# Shaping a nanobody against rubrerythrin

The surface of rubrerythrin that this nanobody covers is mostly helical, with a loop along one edge, and it mixes charged side chains with nonpolar patches. All structures and binding outcomes here are computational estimates, and none has been measured.

Target sequence: MAKSVKGTQTEKNLLTSFAGESQARMRYTYFASVAKKEGYEQIAAIFTETADQEKEHAKRMFKYLEGGMVEITASYPAGVISTTLDNLKEAAAGEHEEWSLDYPHFADVAEKEGFYEIAAMYRNISIAEKGHEERYLAFVNNIENATVFAKEGEVVWQCRNCGFIYTGKEAPEVCPACLHPQAYFEVKKENY

Starting nanobody: EVQLVESGGGLVQAGGSLGLSCSASGLPLSKYTNGWYRQAPGKQREFVARIYGYDSTSYADTVKGRFTISRDNAKNTVYLQMNSLKPEDTAVYYCSSYSSLRQEYWGQGTLVTVSS

Co-folded model of the target and the binder:
């Protein structure tokens, strides 16, 4: 029989992290919309993908809860949606706090309370959150250095809308195949 | 208990420089986002500068190139170096510390007055 989390500090931490992951999912969804409006379709897609990944983290935490009504008391960032650059920085900051401070601590508490599976969950999710931070910071660098659509050497660009491929230092201003704007270009993926 | 204490405020001539510091106790600043905000009389509090846990910084447009935020993790202290000060920089300056899963903390403020 699995040990109950009811009444433990681990239960409170599960509620806190469930709410935090759920809140991050919504924020990243909002940030994706701003990225589209500002002409960053690749960044918008990454915000959406990351939001979906946070949903899966929240589901892991939720499944350790035992039903019934629960009370959640915690603090979260609220009410600020800014430029894509600022949103990326805020998202990276939240990811940094989770992998470097909050989730290692929650794992240590879970371990002390005898919840070894939950401790492992927090340690493994921390690895994912570090990856989220690294990805967001790469985009921060690209925006700050004006390298989202231009690189130092020739690269292969691909239109996200229609698949057109172009080799050059700078992505086309308009896709010659589908007439969608530069916003739709990214460095061609080779992830298969 | 968490406490943030600002210091370094005072009277300075336009064009001059001033350094502010914010010492923290009960909180390891290196893991948090830390910032400076200011509030002029009769105005709303406004963002000035921010340093993230991963050490990148962000600045309000009105202070870019003139102000520098930094952090000394060993002293658990955040600094705001203010150069080329203008009378419109006159305000009470507040230090903040913020985490996505924890409450936001504020200092009591330090007054900066820039005379023309």
């Amino acid at each position: 029989m699995a040990k109950s989390v009811k009444g433990t500090q681990t239960e409170k931490n599960l509620l806190t992290s469930f709410a935090g992951e759920s809140q991050a999912r919504m924020r990243y969804t909002y940030f994706a919309s701003v990225a589209k409006k500002e002409g960053y379709e690749q960044i918008a897609a990454i915000f959406t993908e990351t939001a979906d990944q946070e949903k899966e983290h929240a589901k892991r935490m939720f499944k350790y809860l035992e039903g019934g009504m629960v009370e959640i008391t915690a603090s979260y960032p609220a009410g600020v949606i800014s430029t894509t650059l600022d949103n990326l920085k805020e998202a990276a900051a939240g990811e940094h706090e989770e992998w470097s401070l909050d989730y290692p601590h929650f794992a240590d508490v879970a371990e002390k309370e005898g919840f070894y599976e939950i401790a492992a969950m927090y340690r493994n999710i921390s690895i994912a959150e570090k990856g989220h931070e690294e990805r967001y910071l790469a985009f921060v660098n690209n925006i700050e250095n004006a390298t989202v659509f231009a690189k130092e050497g020739e690269v292969v660009w691909q239109c996200r809308n229609c698949g057109f491929i172009y080799t050059g230092k700078e992505a086309p201003e308009v896709c010659p195949a589908c007439l969608h704007p530069q916003a739709y270009f990214e460095v061609k993926k080779e992830n298969y | 208990e968490v406490q943030l204490v600002e210091s370094g405020g005072g009277l300075v001539q336009a064009g001059g420089s001033l350094g502010l510091s914010c010492s923290a106790s009960g909180l390891p600043l290196s893991k948090y986002t830390n910032g400076w905000y200011r509030q002029a009389p009769g105005k709303q509090r406004e963002f000035v500068a921010r340093i993230y846990g991963y050490d990148s910084t962000s600045y309000a447009d009105t202070v870019k190139g003139r102000f520098t935020i930094s952090r000394d993790n060993a002293k658990n202290t955040v600094y705001l170096q203010m150069n080329s000060l203008k009378p419109e920089d006159t305000a009470v300056y507040y230090c903040s510390s913020y985490s996505s899963l924890r409450q936001e903390y504020w200092g009591q403020g330090t007054l900066v007055t820039v005379s023309s």

Residues are numbered sequentially along each chain, without an antibody numbering scheme. Mutations always belong to the binder, and each round is compared with the incumbent, the best design so far.

## Round 1

What happens with K31L, T33N and S99G? Predicted affinity falls. Lys31 and Thr33 in CDR1 and Ser99 in CDR3 only graze the target around its Glu97, yet the variant cannot be placed with confidence. Such faint contacts do not explain the loss.

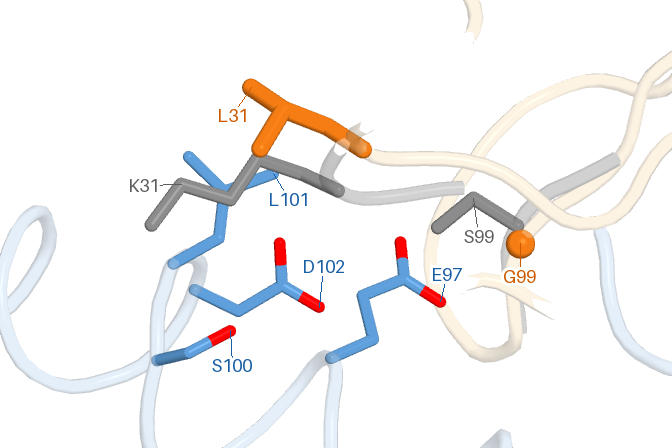
K31L and S99G near target Glu97, Ser100, Leu101 and Asp102, with old side chains gray, new ones orange and target residues blue. Throughout, dashed lines are the polar contacts of just the one model drawn; only those that persist from model to model count as bonds in the text.

## Round 2

How do K31F, G53A and R102K fare together? They lower predicted affinity and leave the binding geometry uncertain. Binder Lys31 and CDR2's Gly53 make only glancing contacts, while CDR3's Arg102 forms a salt bridge with target Asp102. Lysine keeps that positive charge with less reach, but any of the three could be responsible.

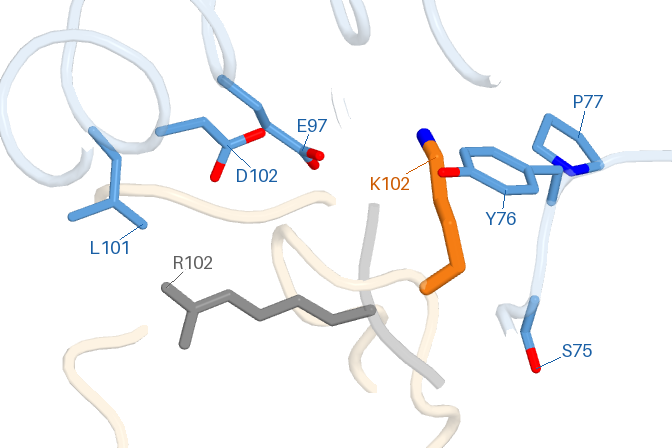
R102K beside target Ser75, Glu97, Leu101 and Asp102.

## Round 3

What does R102L do alone? Predicted affinity rises. The leucine gives up the salt bridge and rests against target Leu101 and Asp102, while binder Ser100 loses a hydrogen bond to target Glu97. Nonpolar packing may compensate in this setting, though the contacts do not fully explain the gain. R102L is carried forward.

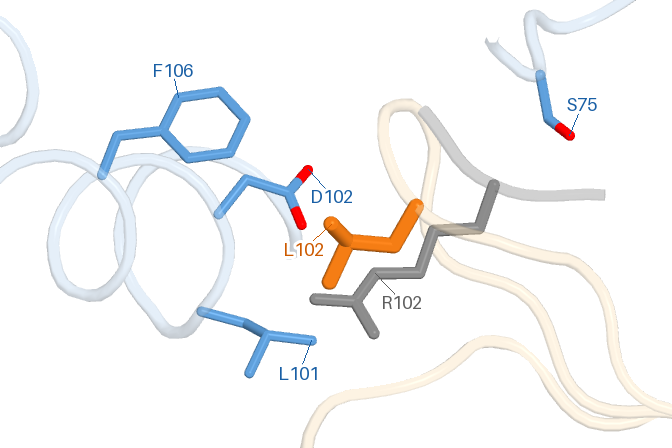
R102L with target Ser75, Leu101, Asp102 and Phe106.

## Round 4

Where do T33D and S99V take the design? Predicted affinity falls sharply, and no reliable pose emerges. In the incumbent, Thr33 hydrogen-bonds to target Glu97, and Ser99 lies against that glutamate while bonding to target Asp102. Aspartate could repel this acidic patch, and valine has no hydroxyl to offer it.

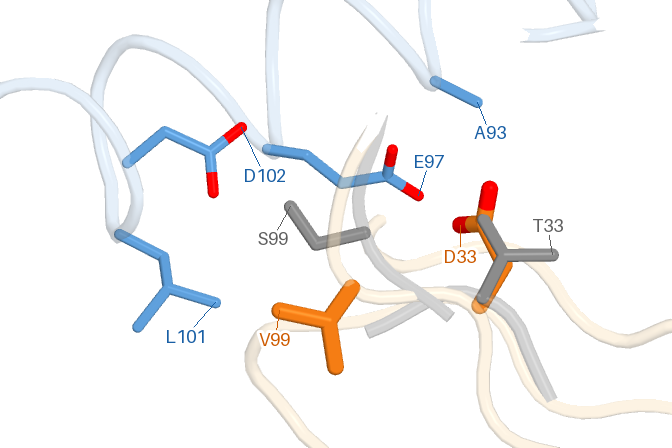
T33D and S99V laid onto the earlier pose, near target Ala93, Glu97 and Asp102.

## Round 5

What follows from T33R and S56K? Predicted affinity rises. Arg33 keeps the backbone hydrogen bond to target Glu97, adds salt bridges with Glu90 and Glu97, and packs on Ala93. In CDR2, Ser56 only brushes the target, whereas Lys56 lies against its Val140, hydrogen-bonds to Asn141 and pairs with Glu144.

Both long, positive side chains reach carboxylates, which probably outweighs Arg33's closeness to target Arg27 and the loss of binder Ser100's contact with target Pro77. Both mutations join the incumbent.

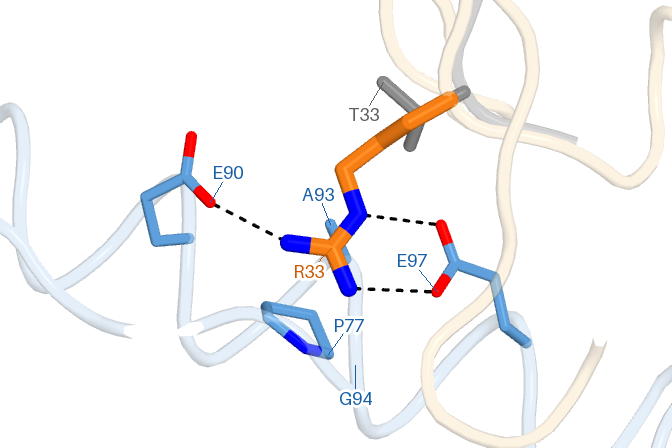
T33R among target Glu90, Ala93, Gly94 and Glu97.

## Round 6

How does the design respond to Y32K, R33I and S58W? With a steep fall in predicted affinity and no dependable placement. CDR1 loses the Tyr32 ring that covers target Leu101, along with Arg33's salt bridges. In CDR2, a bulky tryptophan replaces a serine that skims target Asp86 and Lys89. Each change could contribute.

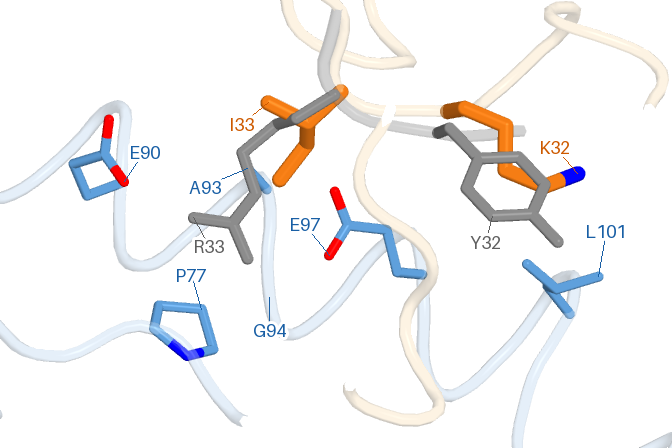
R33I and Y32K laid onto the earlier pose, with target Glu90, Glu97 and Leu101.

## Round 7

What about Y32A, Y54L and S99T? Predicted affinity falls far, and the pose is unresolved. CDR2's Tyr54 packs on target Lys89, Ala92, Ala93 and Leu137 and hydrogen-bonds to the Lys89 backbone, a bond leucine's side chain cannot make. Alanine offers target Leu101 less surface than Tyr32 does, and threonine adds a branch beside target Glu97. Their separate costs are unknown.

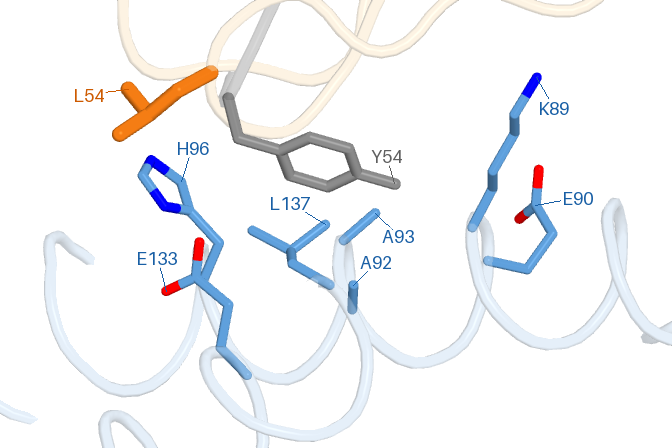
Y54L laid onto the earlier pose, among target Lys89, Ala92, Ala93 and Leu137.

## Round 8

What do R33Q and L101G bring? A large fall in predicted affinity, with no convincing complex. The binder's Leu101, in CDR3, sits in a largely nonpolar site formed by target Thr16, Asp102, Tyr103 and Phe106. Glycine has no side chain to fill it, and glutamine at 33 has no charge for salt bridges, so two anchors are plausibly lost together.

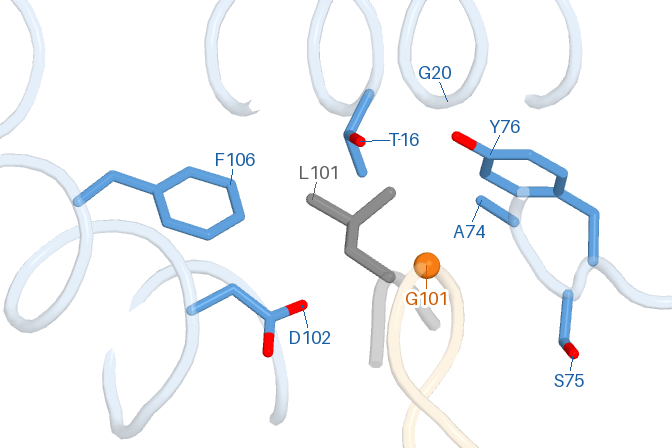
L101G near target Thr16, Tyr76, Asp102 and Phe106.

## Round 9

And if the mutations are Y32L and S100Y? Predicted affinity falls steeply, leaving no trustworthy pose. Binder Ser100 holds target Glu97 through backbone and side-chain hydrogen bonds, and a tyrosine may be too large there. Leucine also replaces the ring against target Leu101, so the cause remains ambiguous.

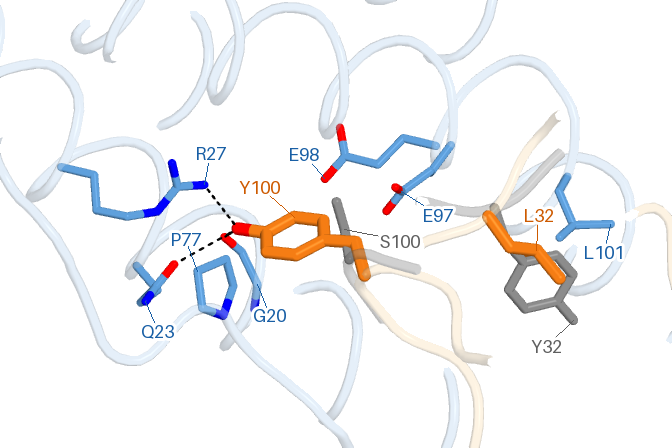
S100Y and Y32L near target Arg27, Pro77, Glu97 and Leu101.

## Round 10

How do K31L, R33S and K56S compare with the incumbent? Predicted affinity falls a long way, and the binder finds no settled position. Its Lys31 packs on target Leu101, Arg33 pairs with target Glu90 and Glu97, and Lys56 with target Glu144. Removing three positive charges probably weakens attraction to this acidic face.

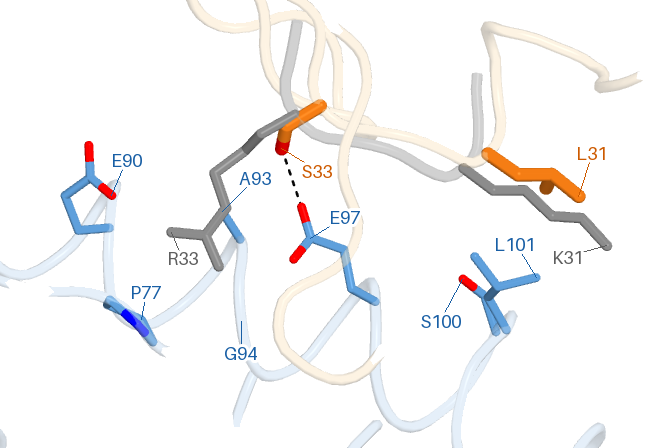
R33S and K31L with target Glu90, Glu97, Ser100 and Leu101.

## Round 11

What does R33S do by itself? Predicted affinity falls. Serine manages a hydrogen bond to target Glu97 but loses both salt bridges and the packing on Ala93, suggesting that arginine's reach and charge matter. The fall is smaller than in round 10, so K31L, K56S or both probably add to the cost there.

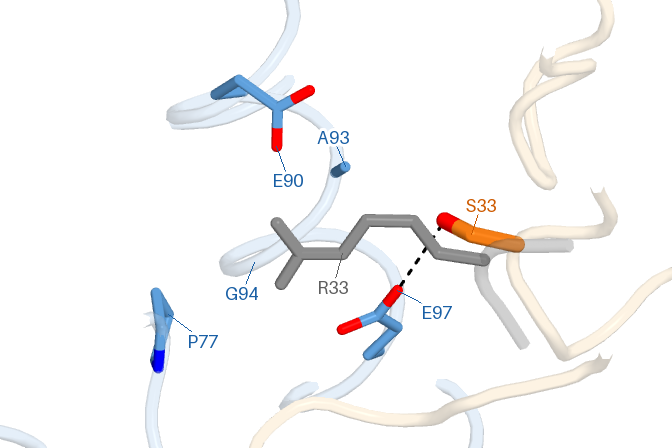
R33S facing target Glu90, Ala93 and Glu97.

## Round 12

What is the effect of Y52D? It lowers predicted affinity. CDR2's Tyr52 lies across target Lys89, Glu90 and Ala93 and hydrogen-bonds to Glu90, whereas aspartate scarcely reaches Ala93. Binder Arg50 loses its salt bridge to Glu90, Arg33 leaves Ala93, and Tyr54 trades its bond to target Lys89 for bonds to Ala92 and Glu133. The ring seems to hold its neighbours in place.

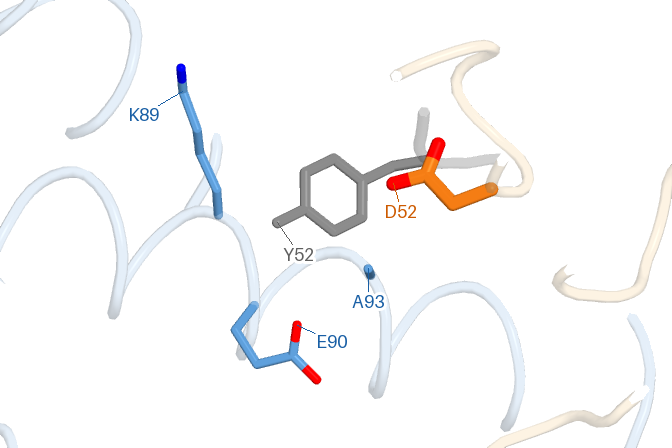
Y52D beside target Lys89, Glu90 and Ala93.

## Round 13

What comes of Y54Q and L101E? Predicted affinity falls heavily, and no pose is credible. Glutamine removes the ring that packs against target Ala92, Ala93 and Leu137. Glutamate brings a negative charge to the site beside target Asp102 and Phe106. Either polar replacement could spoil nonpolar packing.

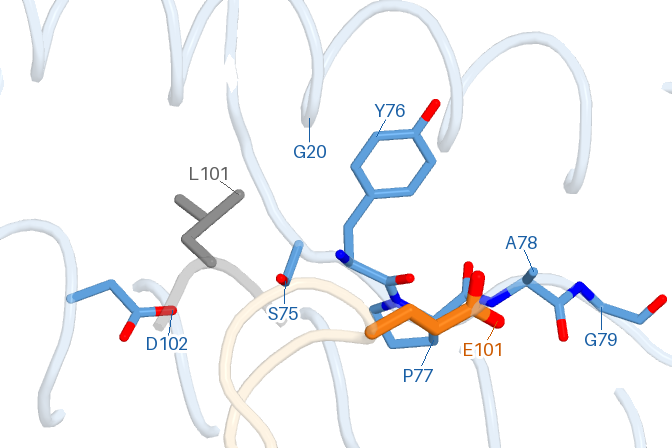
L101E laid onto the earlier pose, near target Ser75, Tyr76, Pro77 and Asp102.

## Round 14

How does S100R fare alone? Predicted affinity falls sharply, and the complex cannot be modelled confidently. Arginine might seem a natural partner for target Glu97, but the serine it replaces already bonds closely to that residue. The position probably lacks room for a long side chain, which would also fit round 9.

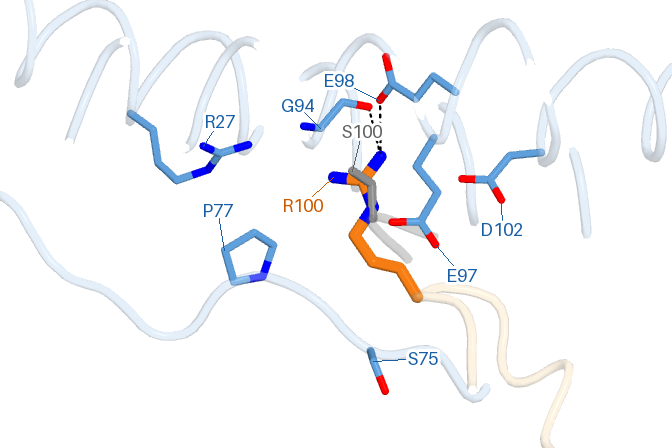
S100R among target Arg27, Pro77, Glu97 and Glu98.

## Round 15

What happens under Y32H, S100T and L101S? The fall in predicted affinity is large, with the pose left in doubt. Histidine puts a smaller ring against target Leu101, and threonine retains a hydroxyl for target Glu97. Serine removes most of the side chain that packs on target Thr16 and Phe106, a plausible cause, though not an isolated one.

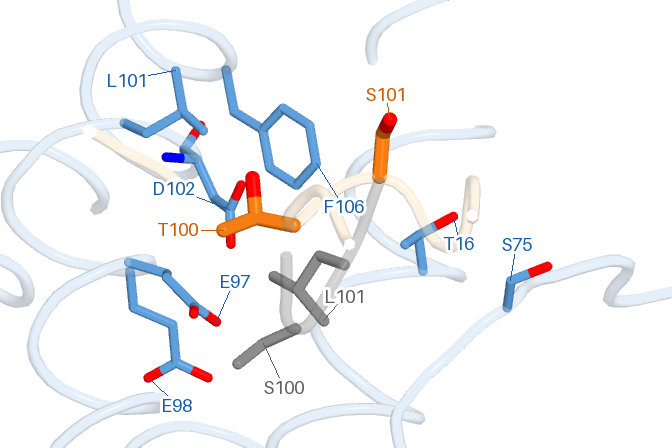
S100T and L101S laid onto the earlier pose, with target Thr16, Glu97, Asp102 and Phe106.

## Round 16

Where do Y32H and Y52G lead? Predicted affinity falls. His32 still packs on target Leu101, but Gly52 makes no lasting contact. Binder Lys31 and Arg33 lose packing, and Tyr54 again shifts its hydrogen bond from target Lys89 to Glu133. The resemblance to round 12 points toward the missing Tyr52 ring, without clearing histidine.

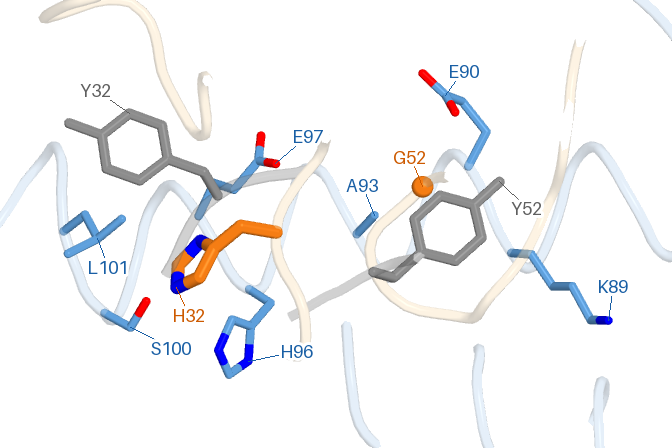
Y32H and Y52G with target Lys89, Glu90, Ala93 and Leu101.

## Round 17

What difference does T57Q make? Predicted affinity is essentially unchanged. This CDR2 position hydrogen-bonds to target Lys89 through its backbone, which glutamine does just as threonine does. The side chain appears to matter little, and the incumbent keeps Thr57.

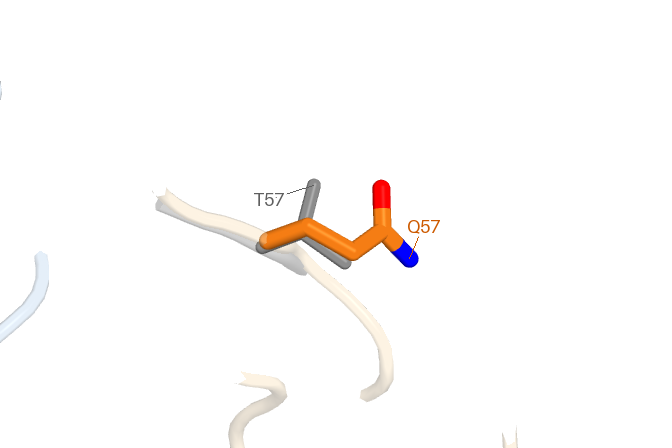
T57Q, with no target residue close enough to be drawn.

## Round 18

What results from S100T, L102R and Q103P, all in CDR3? Predicted affinity rises sharply, and all three are kept. Thr100 preserves the hydrogen bonds to target Glu97 and adds packing on Tyr76. Arg102 still packs on target Leu101, restores the Asp102 salt bridge and bonds through its backbone to Ser75. Pro103 just brushes target Ser75, where glutamine has no steady contact.

Binder Leu101 also gains a backbone-to-backbone bond with Ser75, and Ser58 bonds to target Lys89, although Arg33 no longer packs on Glu97. Proline may stiffen CDR3 against the target's loop, but no single mutation can take the credit. Set beside round 3, this suggests that the better residue at 102 depends on its neighbours.

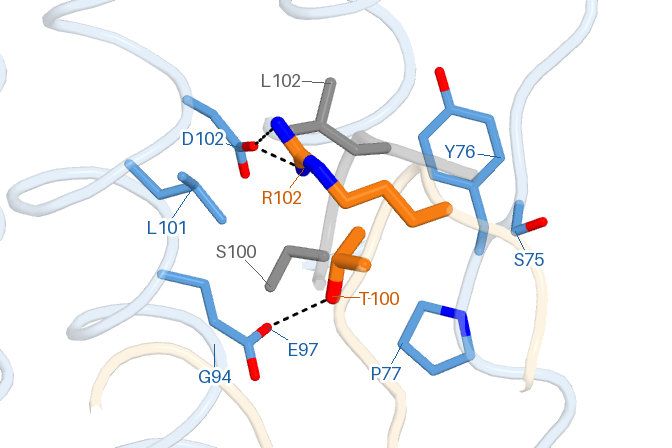
S100T and L102R with target Ser75, Tyr76, Glu97, Leu101 and Asp102.

## What this target wants

The round 18 design is the best overall. It differs from the start by T33R, S56K, S100T and Q103P, and its predicted affinity is far higher, although the modelled interface is only moderately confident.

Final nanobody: EVQLVESGGGLVQAGGSLGLSCSASGLPLSKYRNGWYRQAPGKQREFVARIYGYDKTSYADTVKGRFTISRDNAKNTVYLQMNSLKPEDTAVYYCSSYSTLRPEYWGQGTLVTVSS

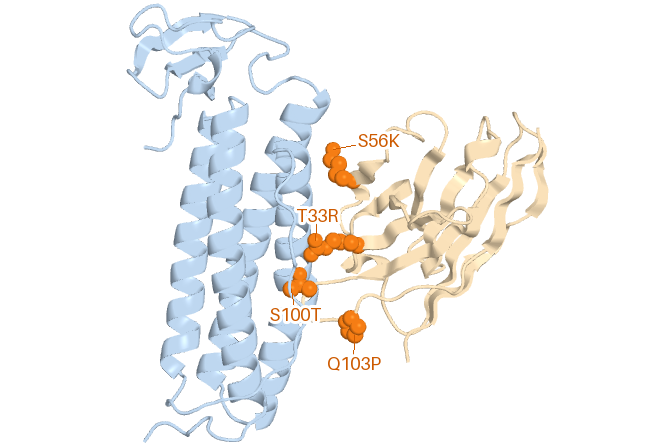
The final complex, with the target pale blue, the binder pale orange and side chains that differ from the start as orange spheres.

The predictions favor long, positive side chains that can reach the target's carboxylates: binder Arg33 for Glu90 and Glu97, Arg50 for Glu90, Lys56 for Glu144 and, in the final CDR3, Arg102 for Asp102. They also favor binder Tyr52 and Tyr54 on the helix around target Ala93, Tyr32 against target Leu101, and a leucine at 101 beside target Tyr76 and Phe106. Evidence from single mutations supports Arg33 and Tyr52, while the case for the others rests on contacts and combined changes.

At binder position 100, the predictions favor a small hydroxyl side chain for target Glu97, with threonine doing best in the company of Arg102 and Pro103. Position 57 works through its backbone and accepts threonine or glutamine. The changes to avoid, on these predictions, are long or bulky residues at 100, loss of the CDR2 rings, small or charged replacements for binder Leu101, and removal of the positive charges that face the target's acidic patches.